# Side-chain changes in a nanobody against a Paraburkholderia cupin

The target is a cupin domain-containing protein from Paraburkholderia.

Target sequence: MQLLSMTPRIFKSPQPADFSAFSPVPQPVGQPVTQTRSTSESVPAPGMQVGIWEATPGVWHRQVTKREYSYFIEGHCFFTPYDGEPIEIKAGDSVFFPENSLGIWDIREVTRKAYLIMD

Starting nanobody, numbered sequentially along the chain: EVQLVESGGGLVEAGGSLRLSCVASGLTNSGATLAWFRQVPGQEREFVSHIQVKDGSTYYADSVKGRFTISRDNAKNAMYLQMNELKPDDTAVYYCAAIVPVDDDGYSDGVYIFWGQGTQVTVSS

All structures and binding outcomes here are a model's educated guesses, computed rather than measured.

## CDR1 and the end of CDR3

The binder's N29, in CDR1, has no lasting contact with the target. What is the expected binding outcome of N29→S?

Binding is probably unchanged. Serine also stays clear of the target, so exchanging these small polar residues likely matters little. Elsewhere, the binder's D109 gains a hydrogen bond to target W53, without an evident benefit. The starting design remains the reference, the best design so far, on which each round builds.

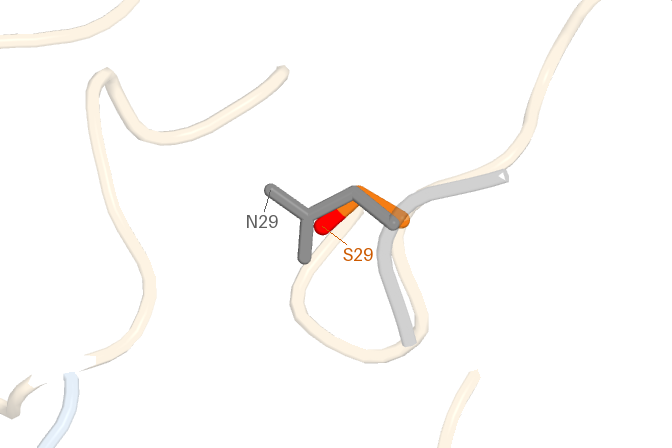
N29→S, with no target residue near enough to draw; close-ups show the old side chain in gray, the new one in orange and target residues in blue. The close-ups each come from a single predicted structure, whose polar contacts are dashed; some don't hold up in repeat predictions, and the text doesn't count them.

T33 in CDR1 rests against the target's L102. I113 in CDR3 lies against target H61 and hydrogen-bonds through its backbone to target Q27. Are T33→P and I113→L together expected to enhance or reduce affinity?

They are expected to reduce it, and both are dropped. The variant has no reliably predicted placement on the target, so its contacts cannot be read. Proline removes a backbone NH and leucine branches differently from isoleucine, and either could disturb the fit.

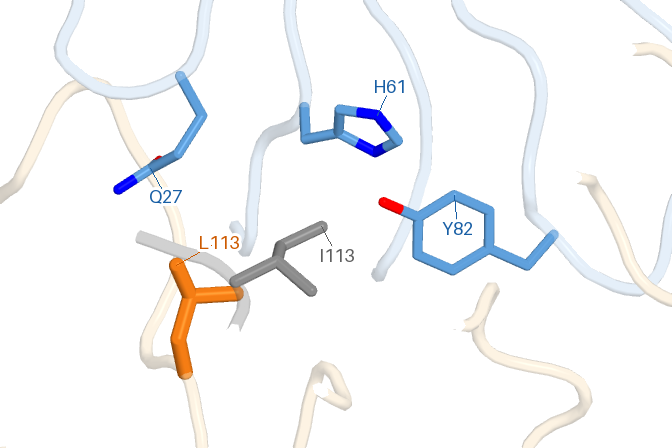
I113→L, shown with target residues Q27, H61 and Y82.

## The body of CDR3

The binder's Y107 leans on the target's Y115 and I117. Would the Y107→L variant be a stronger or a weaker candidate for binding?

Stronger, the prediction suggests, and it becomes the reference. Leucine keeps contact with Y115 and I117, while the backbone of the binder's D105 gains a hydrogen bond to target Q49. This patch appears to need no aromatic ring, and a more compact hydrophobic side chain may let the loop settle better.

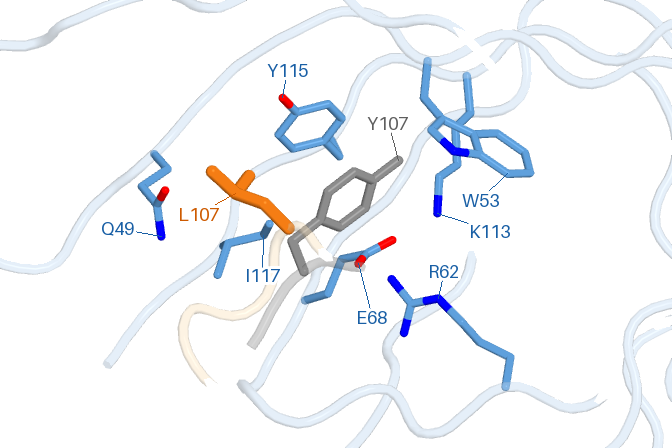
Y107→L among target residues including Q49, Y115 and I117.

The binder's G110 only grazes the target's P26, W60, H61 and R62. After G110→D, how well is the nanobody predicted to bind?

Probably less well than before, so glycine stays. The aspartate itself looks well placed: it touches P26, hydrogen-bonds to W60 and forms a salt bridge with R62. However, the binder's P101 leaves target T65, its L107 leaves target Y115, and the bond from its D105 to target Q49 disappears. Making room for a side chain here likely shifts the loop, at a cost greater than the local gain.

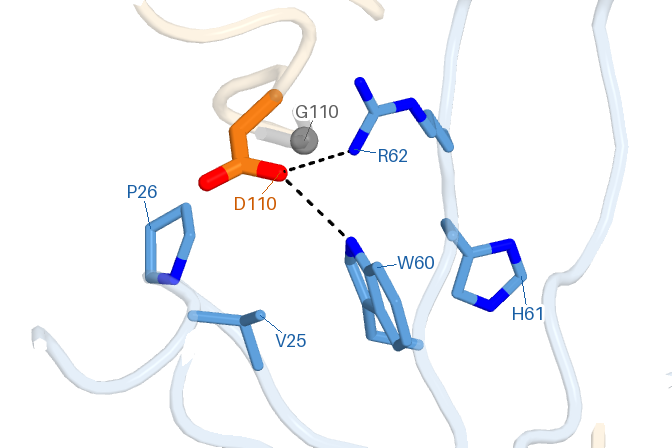
G110→D beside target residues P26, W60, H61 and R62.

The binder's V102 sits against target P26, which G110 also skims. What is the expected binding outcome of V102→G combined with G110→H?

Binding is probably much diminished, and neither substitution is kept. The model finds no convincing arrangement of the complex. Glycine at 102 removes a hydrophobic side chain and loosens the loop, while histidine brings a ring to a position that had no side chain. Their separate costs cannot be told apart.

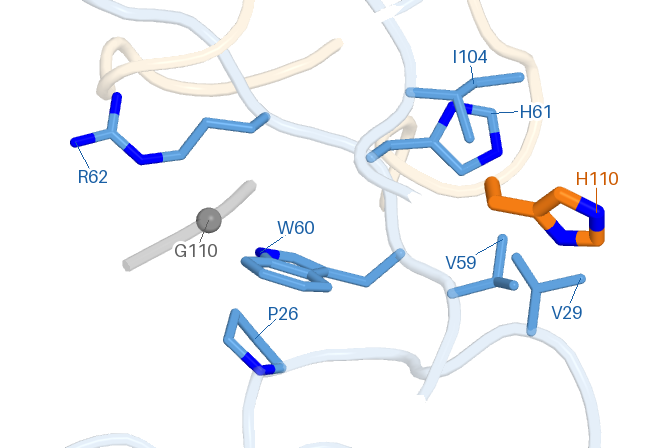
G110→H, with the variant overlaid on the earlier design's pose near target residues P26, W60, H61 and R62.

The binder's L107 contacts target Y115 and I117, and its Y112 lies along target P26 and Q27. Is the pair L107→N and Y112→Q expected to raise or lower affinity?

It is expected to lower it, leaving the reference as it is. N107 hydrogen-bonds to target S38 in place of the leucine's contacts, and Q112 merely brushes Q27. Both substitutions exchange nonpolar surface for an amide, which must shed water to bind. The new bond probably cannot repay the lost packing, though either position could be responsible.

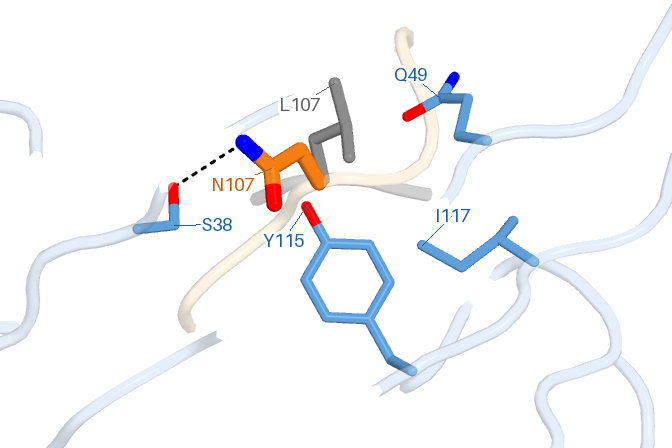
L107→N with target residues S38, Q49, Y115 and I117.

## CDR2

The binder's H50 touches the target's L102. Would H50→F make a stronger or a weaker candidate?

A stronger one, according to the model, and F50 is carried forward. Phenylalanine keeps the L102 contact and also reaches target Y82, which the binder's framework residues F37 and F47 already touch. A nonpolar ring likely completes this hydrophobic cluster better than polar histidine does. The binder's Q52 also gains a hydrogen bond to the backbone of target N100. The gain comes despite the binder's D62 now sitting near the like-charged target E85.

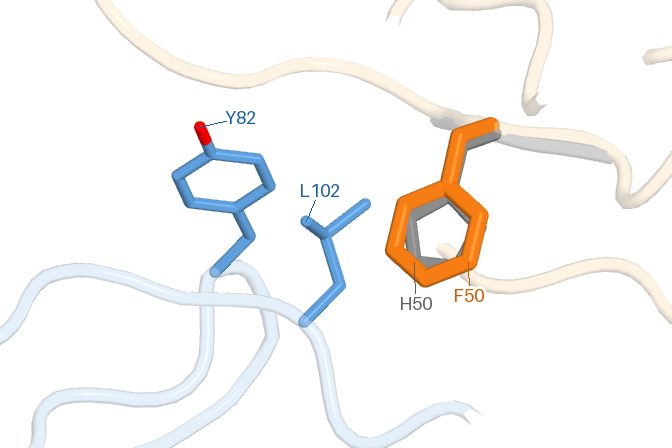
H50→F with target residues Y82 and L102.

The binder's Y59 rests on the target's D83. After Y59→K, how well is the nanobody expected to bind?

Probably better than before, making this the new reference. Lysine still lies against D83 and now forms a salt bridge with it, offering the acid a complementary charge that tyrosine lacks. The unfavorable approach of binder D62 to target E85 also disappears. These electrostatic changes plausibly outweigh the loss of contact between binder L107 and target I117.

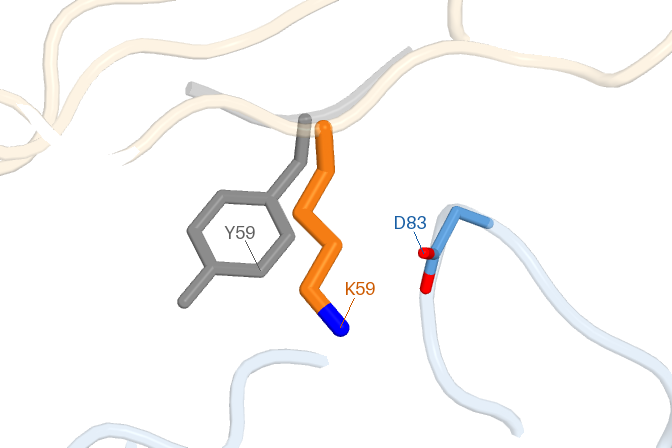
Y59→K next to target residue D83.

## CDR3 and the contact with target N100

The binder's G110 still sits lightly against target P26 and W60 through R62. What binding outcome is expected from G110→E?

Probably a large loss, so the substitution is discarded. Glutamate presses against target V25 and P26, and the neighboring D109 gains a salt bridge to target R62 and a backbone bond with target Q63. Farther off, the binder's Q52 loses a hydrogen bond to target N100, its I99 leaves target L102 and its P101 leaves target T65. As with aspartate, a side chain here seems to rearrange the wider interface. Glycine may be needed for its small size or its backbone freedom.

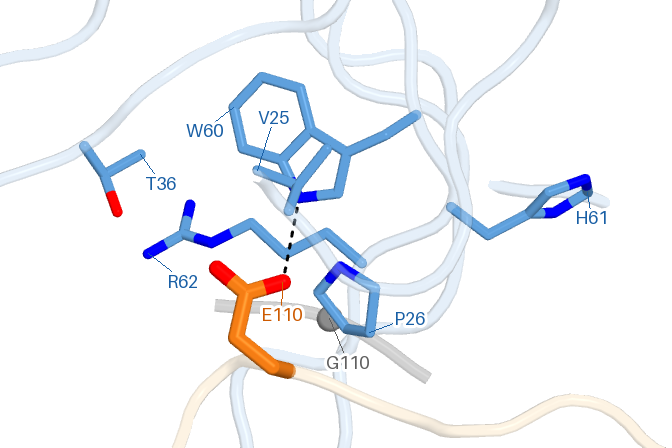
G110→E among target residues including V25, P26, W60 and R62.

The binder's Q52 lies against target N100 and hydrogen-bonds to both its side chain and its backbone, while Y112 covers target P26 and Q27. Are Q52→T and Y112→W expected to be affinity-enhancing or affinity-reducing?

The pair is expected to be reducing and is not kept. Threonine, probably too short to reach N100, has no stable target contact. Tryptophan keeps the contacts with P26 and Q27, but the adjacent V111 loses its backbone pairing with target H61. Either the lost reach or the added bulk could account for the decline.

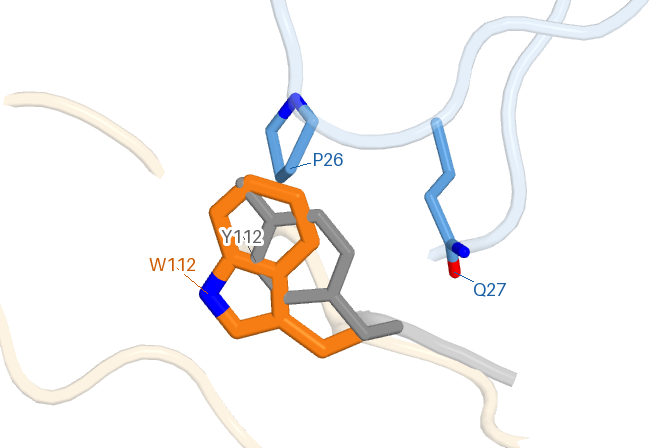
Y112→W with target residues P26 and Q27.

D104 in CDR3 makes only glancing contact with the target's T65 and K66. Would the D104→G variant be a stronger or a weaker candidate?

Weaker, it is predicted, so D104 remains. Glycine loses touch with the target, and hydrogen bonds vanish between binder Q52 and target N100 and between the backbone of binder S108 and target R62. The aspartate may help shape the loop, or its charge may suit nearby K66, even with so little direct contact.

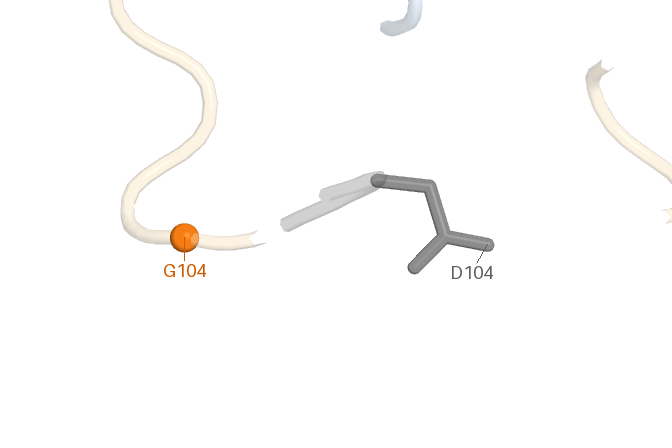
D104→G, with the old binder overlaid on the new pose and no target residue close enough to draw.

## CDR1 and CDR3 around target P26, H61 and T65

G31 in CDR1 hydrogen-bonds through its backbone to target Q63, and V102 in CDR3 touches target P26. After G31→Y and V102→P, how well is the nanobody predicted to bind?

Probably better than before, and both substitutions enter the reference. Y31 keeps the Q63 bond and lays its ring against target T65, while P102 maintains the P26 contact. The binder's T33 gains a hydrogen bond to Q63, its D109 forms a salt bridge with target R62, and its L107 regains target I117. In exchange, binder P101 leaves T65, L107 leaves target Y115, and binder D105 loses its bond to target Q49. Tyrosine may add useful buried surface and proline may stiffen CDR3, but neither can be credited alone.

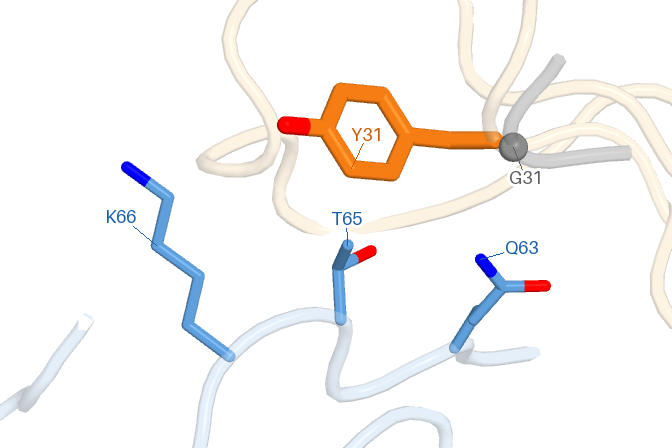
G31→Y with target residues Q63, T65 and K66.

The binder's G106 skims target T65 and K66, and G110 does the same at target P26 and W60 through R62. What is the expected binding outcome of G106→Q together with G110→E?

Binding is probably greatly diminished, and both glycines are retained. No dependable docking emerges for this variant. G110→E alone already brings a large predicted loss in an earlier reference, so it may be enough to explain this result.

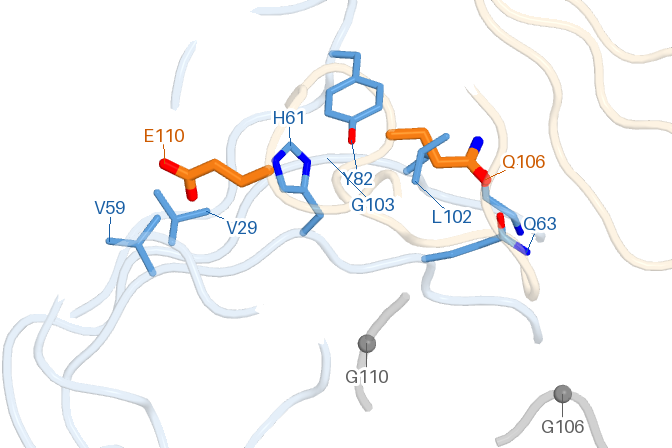
G106→Q and G110→E, with the variant overlaid on the earlier design's pose and target residues including H61, Q63, Y82 and L102 drawn.

The binder's I113 has its side chain against target H61 and its backbone bonded to target Q27. Is I113→T expected to enhance or reduce affinity?

It is expected to reduce it, so isoleucine stays. Threonine preserves the backbone bond but loses the H61 contact. It branches as isoleucine does, yet is shorter and more polar, and likely offers the histidine ring too little nonpolar surface.

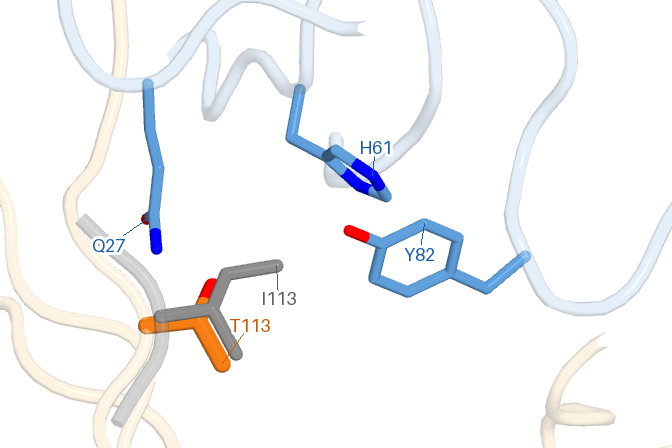
I113→T near target residues Q27, H61 and Y82.

The binder's G106 lies just within reach of target T65 and K66. Would G106→Q on its own give a stronger or a weaker candidate?

A weaker one in the prediction, and it is set aside. Glutamine hardly engages those residues either. Elsewhere, binder Q52 gains a hydrogen bond to the backbone of target N100 and binder V111 gains contact with target Q63, so the contacts do not explain the decline. The loop may favor a backbone shape that glycine adopts more easily.

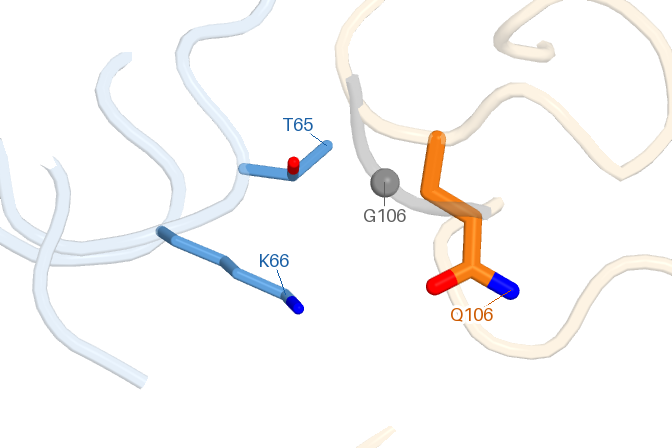
G106→Q beside target residues T65 and K66.

The binder's Y112 rests on target P26, and I113 meets target H61 and Q27. After Y112→P and I113→E, how well is the nanobody expected to bind?

Probably far less well than before, and the reference is unchanged. The model cannot place this variant on the target with any certainty. Proline removes the aromatic ring and constrains the backbone, while glutamate puts a charge where a hydrophobic side chain meets H61. Either or both could unsettle this end of CDR3.

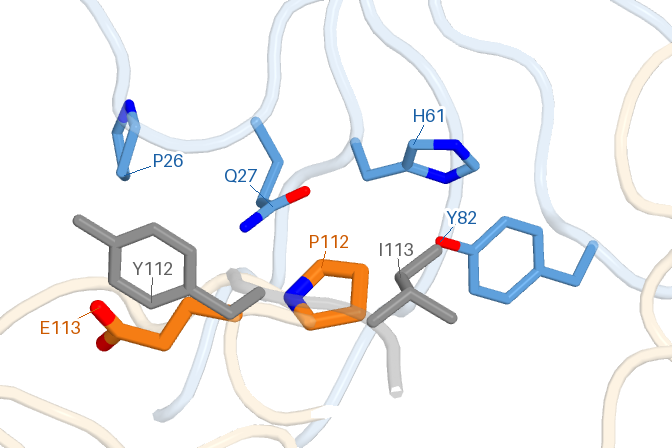
Y112→P and I113→E with target residues P26, Q27, H61 and Y82.

## The interface as a whole

The best design carries G31→Y, H50→F, Y59→K, V102→P and Y107→L. It is predicted to bind far better than the starting nanobody, and its interface is modelled with confidence.

Its sequence: EVQLVESGGGLVEAGGSLRLSCVASGLTNSYATLAWFRQVPGQEREFVSFIQVKDGSTKYADSVKGRFTISRDNAKNAMYLQMNELKPDDTAVYYCAAIVPPDDDGLSDGVYIFWGQGTQVTVSS

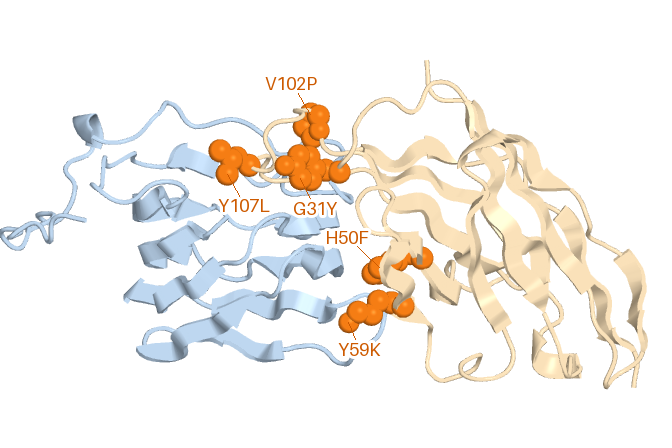
The whole final complex, with the target in pale blue, the binder in pale orange and the side chains that differ from the start as orange spheres.

What does this target want from a binder?

The predictions favor nonpolar cover for the target's Y82 and L102, supplied by the binder's F37, F47, F50 and I99, with a positive charge at binder position 59 facing target D83. They also favor a compact hydrophobic residue at 107, near target Q49 and I117, and isoleucine at 113 against target H61. The binder's P102 and Y112 meet target P26, its Y31 covers target T65 and its Q52 reaches target N100, although these preferences rest on paired substitutions.

The modelled polar core runs through CDR3. The binder's D109 bonds to target T36, W53, W60 and R62, and the backbones of its S108, V111 and I113 bond to target R62, H61 and Q27, respectively. In CDR1, Y31 and T33 hydrogen-bond to target Q63.

The predictions argue against replacing the binder's G106 or, above all, G110, against stripping away D104, and against polar substitutes at its hydrophobic contacts. An attractive new bond appears to be worth little here if making it disturbs the rest of CDR3.